# Design review: an antibody Fv against a bacterial VOC domain

The target was a bacterial VOC domain-containing protein, possibly one domain of a longer chain. Its site comprised several strands and neighbouring loops, mixing hydrophobic and polar side chains.

Target sequence: MIESIGQVMLYVNDVSQAVTFWQEQVGFKRVVALPQQNGAYLISPKLDSEVSFVLHDKQKVAQLDPTAVLATPAILFSTKDLAKTWQKLKDNGVKVSPITQMGPLKVFNFCDLEENYFAVQEIQ

Starting Fv: VH: QVQLVQSGAEVKKPGASVKVSCKASGYNFTLYFINWVRQAPGQGLEWMGDISPSGGYTQYDKKFQGRVTMTRDTSISTAYMELSRLRSDDTAVYYCARAYGEAGIDYSLDVWGQGTTVTVSS VL: DIQMTQSPSFLSASVGDRVTITCRASQGILAFLAWYQQKPEKAPKRLIYAASKLQSGVPSRFSGSGSGTEFTLTISSLQPEDFATYYCQQTYDFPWTFGQGTKLEIK

The predicted pose of the binder on its target:
Amino acid sequence: MIESIGQVMLYVNDVSQAVTFWQEQVGFKRVVALPQQNGAYLISPKLDSEVSFVLHDKQKVAQLDPTAVLATPAILFSTKDLAKTWQKLKDNGVKVSPITQMGPLKVFNFCDLEENYFAVQEIQ
Amino acid sequence: QVQLVQSGAEVKKPGASVKVSCKASGYNFTLYFINWVRQAPGQGLEWMGDISPSGGYTQYDKKFQGRVTMTRDTSISTAYMELSRLRSDDTAVYYCARAYGEAGIDYSLDVWGQGTTVTVSS
Amino acid sequence: DIQMTQSPSFLSASVGDRVTITCRASQGILAFLAWYQQKPEKAPKRLIYAASKLQSGVPSRFSGSGSGTEFTLTISSLQPEDFATYYCQQTYDFPWTFGQGTKLEIK
Repeated sequence: MIESIGQVMLYVNDVSQAVTFWQEQVGFKRVVALPQQNGAYLISPKLDSEVSFVLHDKQKVAQLDPTAVLATPAILFSTKDLAKTWQKLKDNGVKVSPITQMGPLKVFNFCDLEENYFAVQEIQ
Repeated sequence: QVQLVQSGAEVKKPGASVKVSCKASGYNFTLYFINWVRQAPGQGLEWMGDISPSGGYTQYDKKFQGRVTMTRDTSISTAYMELSRLRSDDTAVYYCARAYGEAGIDYSLDVWGQGTTVTVSS
Repeated sequence: DIQMTQSPSFLSASVGDRVTITCRASQGILAFLAWYQQKPEKAPKRLIYAASKLQSGVPSRFSGSGSGTEFTLTISSLQPEDFATYYCQQTYDFPWTFGQGTKLEIK
């Protein structure tokens, strides 16, 4: 039986810049170079996060597989303190939307340096 | 295919109420917000409010707060918009439209109903 | 509320022309902007979302650009079926306001 979701692939134009964005501006704690995967990086919010992202070079992937779907998937992050997270991202120069009530969820959006958009919800 | 089908045209007198239905098919109704947008004759689009189908949570534009009620019945994949204390300037075409609601990344309206004409006249 | 102002309100053009419609937000909205096309007596149809992403099934002659406060919809080579009214909508902050519309007519 499937035990868990392991990794989600994110395709970017500049992997080095993306790693810096996620580590320094968003505050991801785990960053692991994967040099044998065309210079990809494994990243996650915490060292013990169950799910990781793998940042791949979009052009290199497209060259290897011209049929690859490279769009950013819809990703909803969770935090226990949405207002504090929002303020920290904003203070670190991340472009953020206002906190908004969307049905049962309090959420905001942010984007990376390549205009890929993500959401954050508040959890207990 | 993905489709939103609205109830038929209504003629009402000032002071009455109108309830418009919007039946969804071809997709999981509980994954998308239903928005209501109206258009007065010769005018632009005006957003009225939305409803989260999973919990029935609503948000209304302040212009309609106190006069509009948005509901849904998930068992028949149908959303409703009721506007009360109608006046002549409520004469418009009323559209339902959906937006993906779970991830919160794109709140724009990808599928629209055909519209329901509501005429308010004495 | 965020005000969305389109320009021009009315545009006359010929088949084959390149057409540009502008939408300006009263404050920064990042890329949370959509474009809709509406033909007479029909419901609106989404063309562009997230400022620049083309809706599936929409012809590639349509493109969107911009971020922050200034956005454009471009039709690279106008076709007879493109004569319609175009609306922008911001989805950055509640309520999700529309622009007043741009009517594109045949010259």

Numbering is sequential along each chain and follows no antibody scheme. Nothing was measured in a laboratory: every structure and outcome was a computed prediction. Each variant was compared with the parent sequence, the best design up to that point.

## The CDR loops around target Pro98, Pro104 and Tyr117

The first variant changed light-chain Tyr92 to Leu and Asp93 to Gln. Of the two designs, the parent sequence was the better predicted binder. Tyr92 had rested against target Ser97 and Pro98, and Asp93 against Pro98. The variant could not be placed reliably. Aromatic rings suit proline surfaces, so losing one may have mattered.

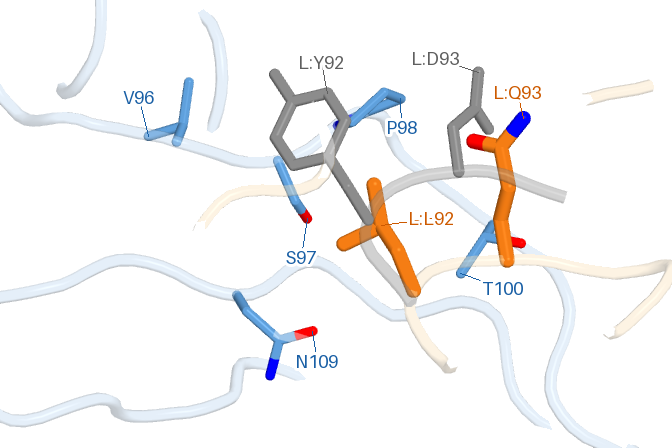
Light-chain Tyr92 to Leu and Asp93 to Gln, with old side chains gray, new ones orange, and target residues including Ser97 and Pro98 blue. Only one of the repeated predictions is pictured each time, with dashes for its possible hydrogen bonds; some don't hold up in repeat predictions, and the text doesn't count them.

With heavy-chain Tyr57 changed to Trp and Ile105 to Ala, predicted binding was reduced. Tyr57 had covered target Gly103 and Pro104, while Ile105 met target Ala74. No dependable pose emerged to distinguish added bulk from lost packing.

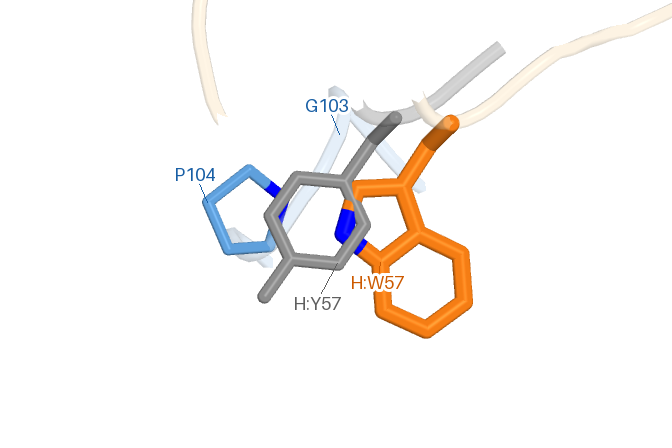
Heavy-chain Tyr57 to Trp beside target Gly103 and Pro104.

Changing heavy-chain Ser52 to His and light-chain Asp93 to Phe left the modelled hold neither firmer nor looser. Histidine packed against target Gly103 and Pro104, which serine had only grazed, and phenylalanine kept the contact with target Pro98. Light-chain Trp96 lost target Met102. Neither substitution was kept.

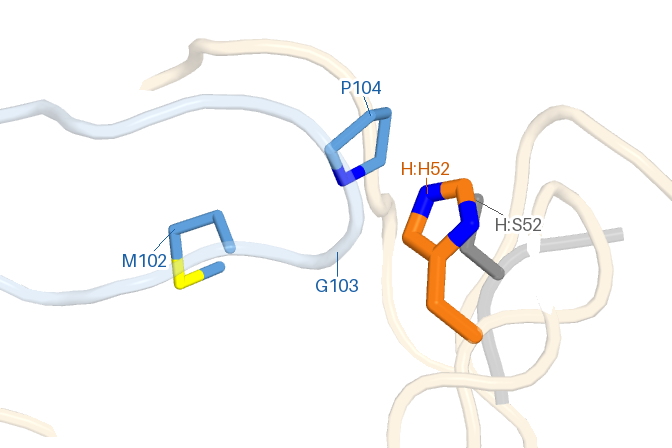
Heavy-chain Ser52 to His near target Met102, Gly103 and Pro104.

Between the parent sequence and a variant changing heavy-chain Ala103 to Leu and light-chain Ala31 to Ser, prediction favored the parent. Ala103 had skimmed target Ala74, Leu76 and Ala119, while Ala31 met target Tyr117 through packing and a backbone hydrogen bond. Crowding by leucine was plausible, but the variant's placement was uncertain.

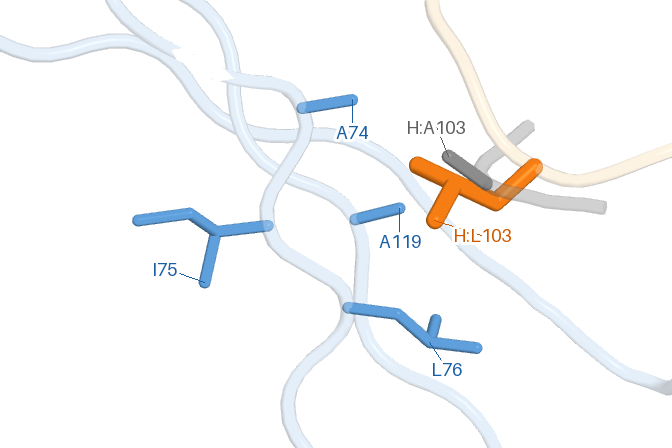
Heavy-chain Ala103 to Leu near target Ala74, Leu76 and Ala119.

## CDR-H3, the target strands and the flanking contacts

With heavy-chain Ala99 changed to Val and Gly104 to Tyr, predicted binding was enhanced. Glycine had scarcely reached target Asn109 and Ala119. Tyrosine lay against target Leu76, Met102, Leu105 and Val107, with a backbone hydrogen bond to Asn109. Light-chain Trp96 shifted from target Met102 to Thr100. Covering the hydrophobic patch probably helped, although position 99, which made no steady contact before or after, could have acted indirectly. Both substitutions were carried forward.

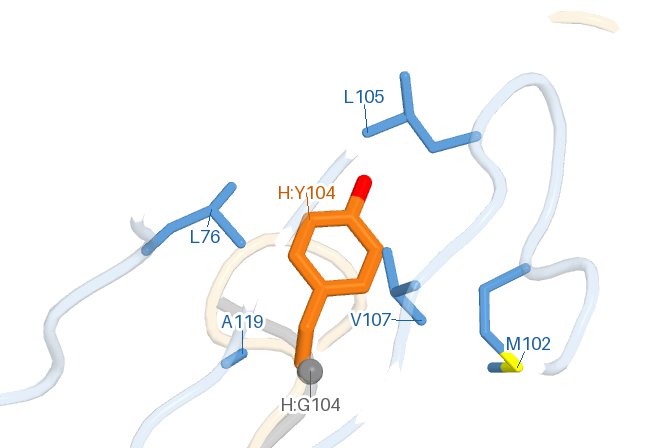
Heavy-chain Gly104 to Tyr among target Leu76, Met102, Leu105 and Val107.

Judged against this new parent sequence, changing heavy-chain Tyr104 to Lys and Tyr107 to Ala loosened the computed hold. Both rings had touched target Met102, and Tyr107 had also hydrogen-bonded to target Asn109. No reliable complex resulted. Removing the rings while bringing charge to a hydrophobic patch was a likely cost.

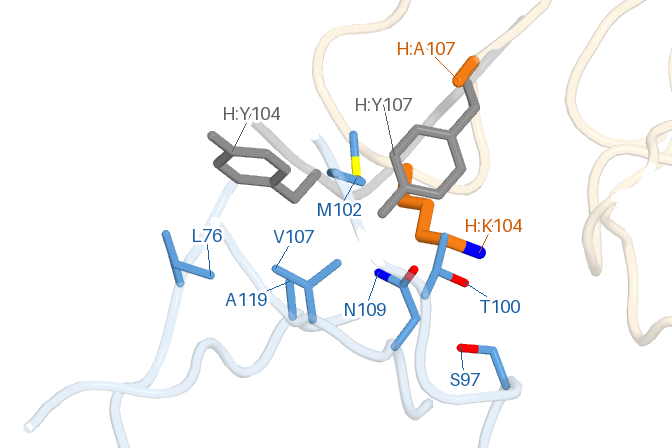
Heavy-chain Tyr104 to Lys and Tyr107 to Ala near target Leu76, Met102 and Asn109.

When heavy-chain Tyr57 and light-chain Asp93 both became Ile, neither variant nor parent was the better predicted binder. The isoleucines preserved the respective contacts with target Gly103 and Pro104 and with target Pro98, though light-chain Trp96 lost target Thr100. A ring at 57 appeared dispensable here. The parent sequence stayed.

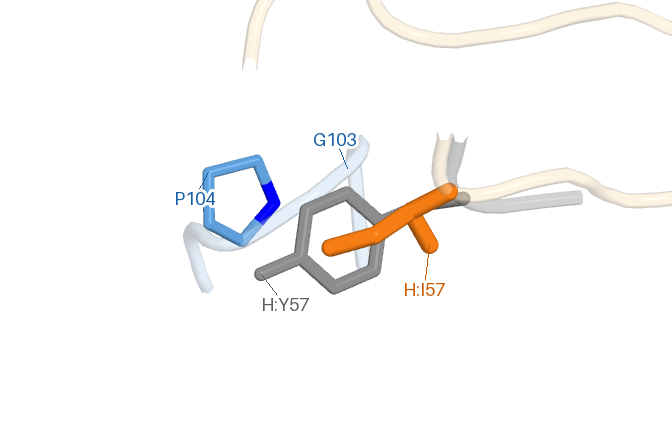
Heavy-chain Tyr57 to Ile beside target Gly103 and Pro104.

With heavy-chain Tyr104 changed to Arg and light-chain Leu30 to Gly, expected binding fell sharply. Charge again replaced the ring on the hydrophobic patch, and glycine removed a side chain that had met target Lys95 and Tyr117. Either could have hurt, and the pose was too uncertain to interpret.

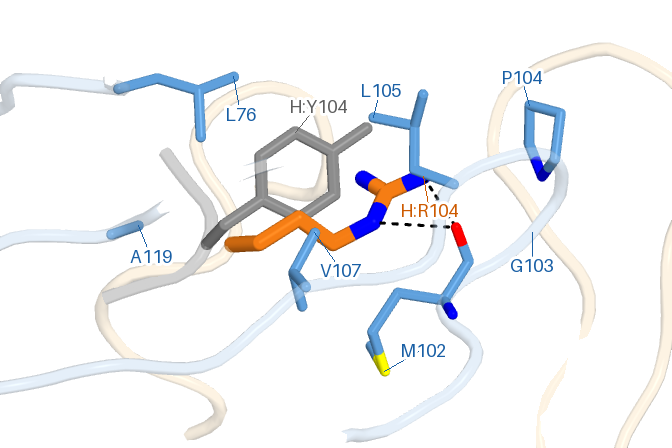
Heavy-chain Tyr104 to Arg near target Leu76, Met102 and Leu105.

Changing heavy-chain Tyr104 to Ile and Asp106 to Phe made the modelled hold far firmer. Isoleucine covered a smaller patch, target Leu76 and Ala119, without the backbone hydrogen bond. Phenylalanine reached target Tyr117, whereas aspartate had lacked a steady partner. Heavy-chain Ala103 gained target Ala74, heavy-chain Ile105 gained target Asn109, and light-chain Phe94 replaced Trp96 against target Thr100. The new aromatic pairing may have driven the gain. Both substitutions entered the parent sequence.

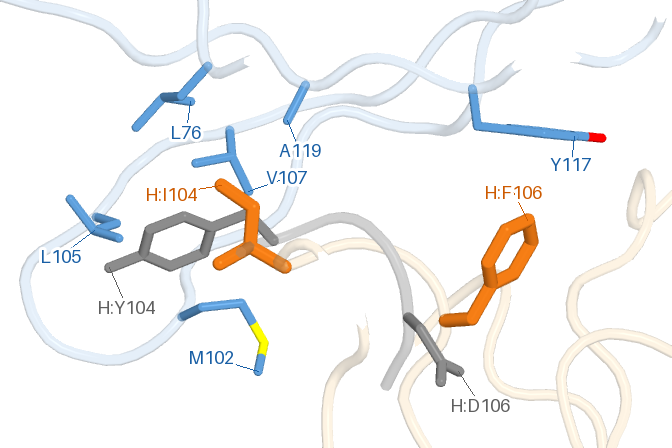
Heavy-chain Tyr104 to Ile and Asp106 to Phe near target Leu76, Tyr117 and Ala119.

The next variant changed heavy-chain Ile105 and Phe106 to Tyr, and the parent sequence was the better computed binder. Position 105 kept target Tyr117 but lost Asn109 and Phe118, while position 106 lost steady contact altogether. Heavy-chain Ala103 left target Ala74, although light-chain Leu30 gained target Val96. The larger, more polar side chains may have fitted poorly.

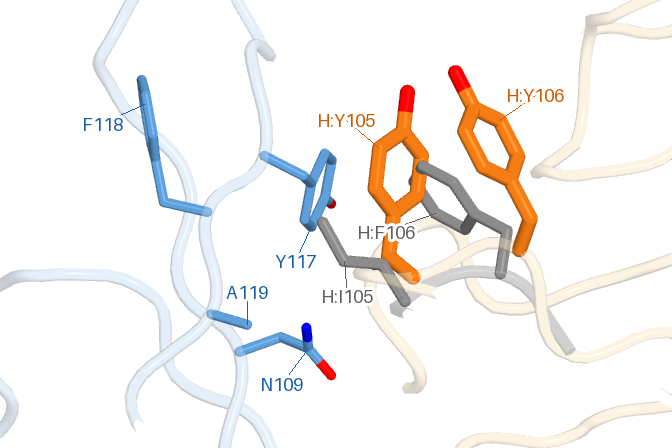
Heavy-chain Ile105 to Tyr and Phe106 to Tyr near target Asn109, Tyr117 and Phe118.

## CDR-H2 and its partner loops

With heavy-chain Tyr57 changed to Leu and light-chain Leu30 to Val, predicted binding was greatly reduced. Tyr57 had covered target Gly103 and Pro104, and Leu30 had reached target Lys95 and Tyr117. The variant had no trustworthy pose. Earlier tolerance of Ile57 cast suspicion on the shortened residue 30, without isolating it.

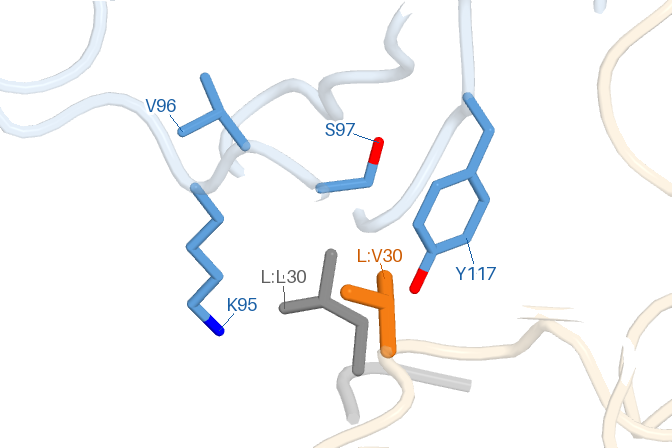
Light-chain Leu30 to Val near target Lys95 and Tyr117.

Changing heavy-chain Tyr57 and light-chain Phe94 to Gly left the computed hold far looser. Position 57 lost target Gly103 and Pro104, and position 94 lost target Thr100 and Met102. Heavy-chain Ile104 gained target Val107, apparently too little to offset the missing side chains.

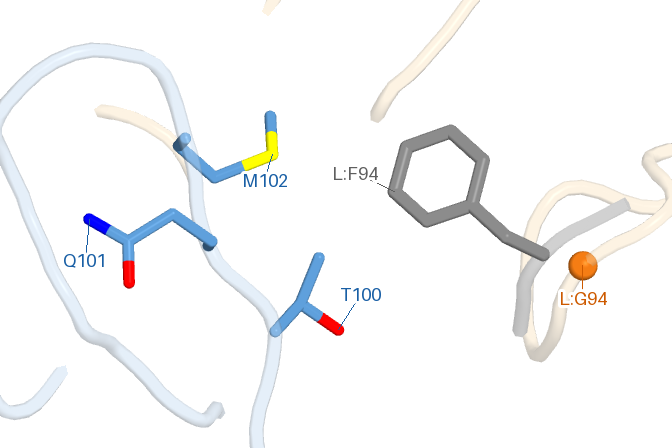
Light-chain Phe94 to Gly beside target Thr100, Gln101 and Met102.

Against a variant changing heavy-chain Ser52 to Asn and Phe106 to Glu, the parent sequence was much the better predicted binder. Ser52 had only brushed target Gly103, whereas Phe106 had leaned on target Tyr117. The new pose was unresolved, but the result fitted a preference for a nonpolar ring over an acid at 106.

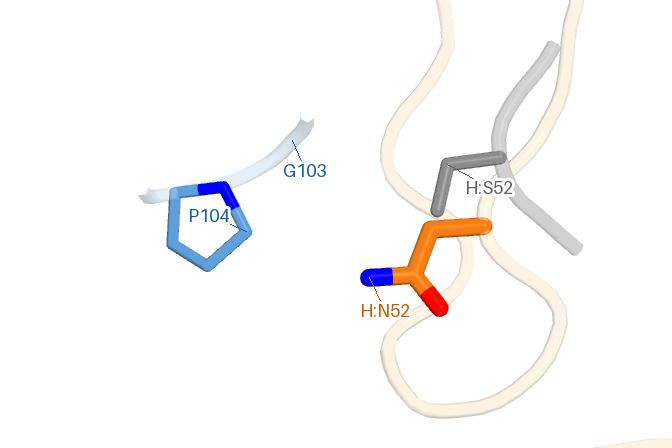
Heavy-chain Ser52 to Asn near target Gly103 and Pro104.

With heavy-chain Ser54 changed to Asp and Ile104 to Tyr, expected binding improved. Position 54 had no steady partner either way. Tyrosine kept target Leu76 and recovered Met102, Leu105, Val107 and the backbone hydrogen bond to Asn109. Heavy-chain Ile105 exchanged target Asn109 for Ala119. This suggested that the earlier large gain owed more to heavy-chain Phe106 than to Ile104. Both substitutions were retained.

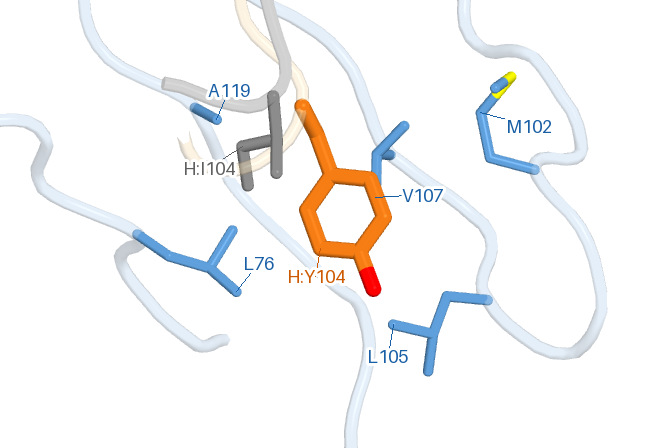
Heavy-chain Ile104 to Tyr among target Leu76, Met102, Leu105 and Val107.

## CDR-L1 and the surface around target Tyr117

Changing heavy-chain Ser52 to Gly and light-chain Phe32 to Leu left the modelled hold about the same. Position 52 lost its faint touch on target Gly103, and Leu32 kept target Tyr117 but lost Asn109. Perhaps in compensation, light-chain Leu30 gained target Ser97, and light-chain Ala31 regained its backbone hydrogen bond to target Tyr117. Neither substitution was adopted.

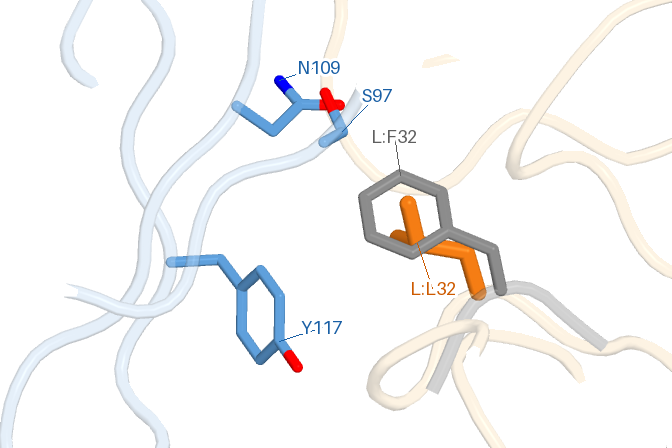
Light-chain Phe32 to Leu near target Ser97, Asn109 and Tyr117.

A variant changing heavy-chain Ala103 to Pro and light-chain Leu30 to Phe was a better predicted binder than the parent sequence. Phenylalanine kept target Lys95 and Tyr117 and added Val96, Ser97, Asn109, Phe110 and Cys111. The backbone bond from light-chain Ala31 to target Tyr117 also returned. Proline only grazed target Ala74, where alanine had packed. The broad ring seemed the likelier contributor, though proline might have stiffened its loop. Both substitutions were kept.

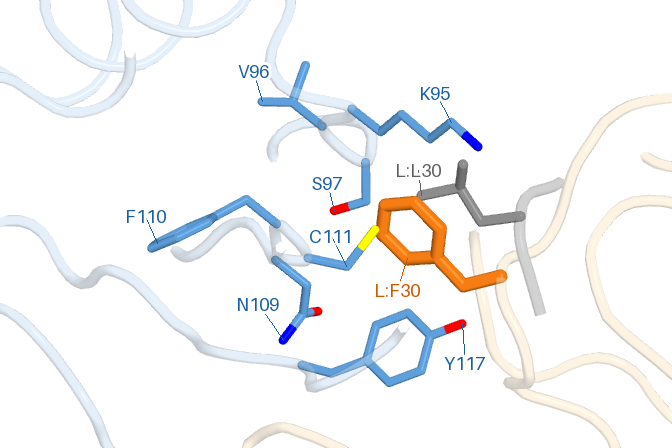
Light-chain Leu30 to Phe among target Lys95, Val96, Phe110, Cys111 and Tyr117.

## The whole interface

That variant was the best overall, predicted to bind far better than the start and with a confidently modelled interface. It carried heavy-chain Ser54 to Asp, Ala99 to Val, Ala103 to Pro, Gly104 to Tyr and Asp106 to Phe, plus light-chain Leu30 to Phe.

Final Fv: VH: QVQLVQSGAEVKKPGASVKVSCKASGYNFTLYFINWVRQAPGQGLEWMGDISPDGGYTQYDKKFQGRVTMTRDTSISTAYMELSRLRSDDTAVYYCARVYGEPYIFYSLDVWGQGTTVTVSS VL: DIQMTQSPSFLSASVGDRVTITCRASQGIFAFLAWYQQKPEKAPKRLIYAASKLQSGVPSRFSGSGSGTEFTLTISSLQPEDFATYYCQQTYDFPWTFGQGTKLEIK

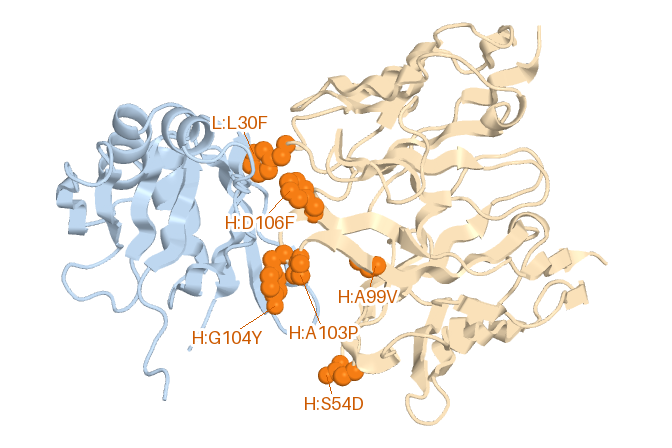
The final complex, with the target pale blue, the binder pale orange and side chains that differ from the start as orange spheres.

Because substitutions came in pairs, single-position preferences remained inferences. The predictions favored broad hydrophobic coverage: heavy-chain Tyr104 over target Leu76 and Leu105, with Ile also workable, and heavy-chain Ile105 and Phe106 plus light-chain Phe30 around target Tyr117. They also favored keeping heavy-chain Tyr107 and light-chain Phe94 against target Met102, light-chain Tyr92 against target Pro98, and Tyr or Ile at heavy-chain 57 against target Pro104.

Light-chain 93 tolerated Phe or Ile, and light-chain 32 tolerated Leu. The predictions disfavored variants with positive charge at heavy-chain 104, an acid at 106, tyrosines at both 105 and 106, a shortened light-chain 30, or glycine in place of a large packing side chain.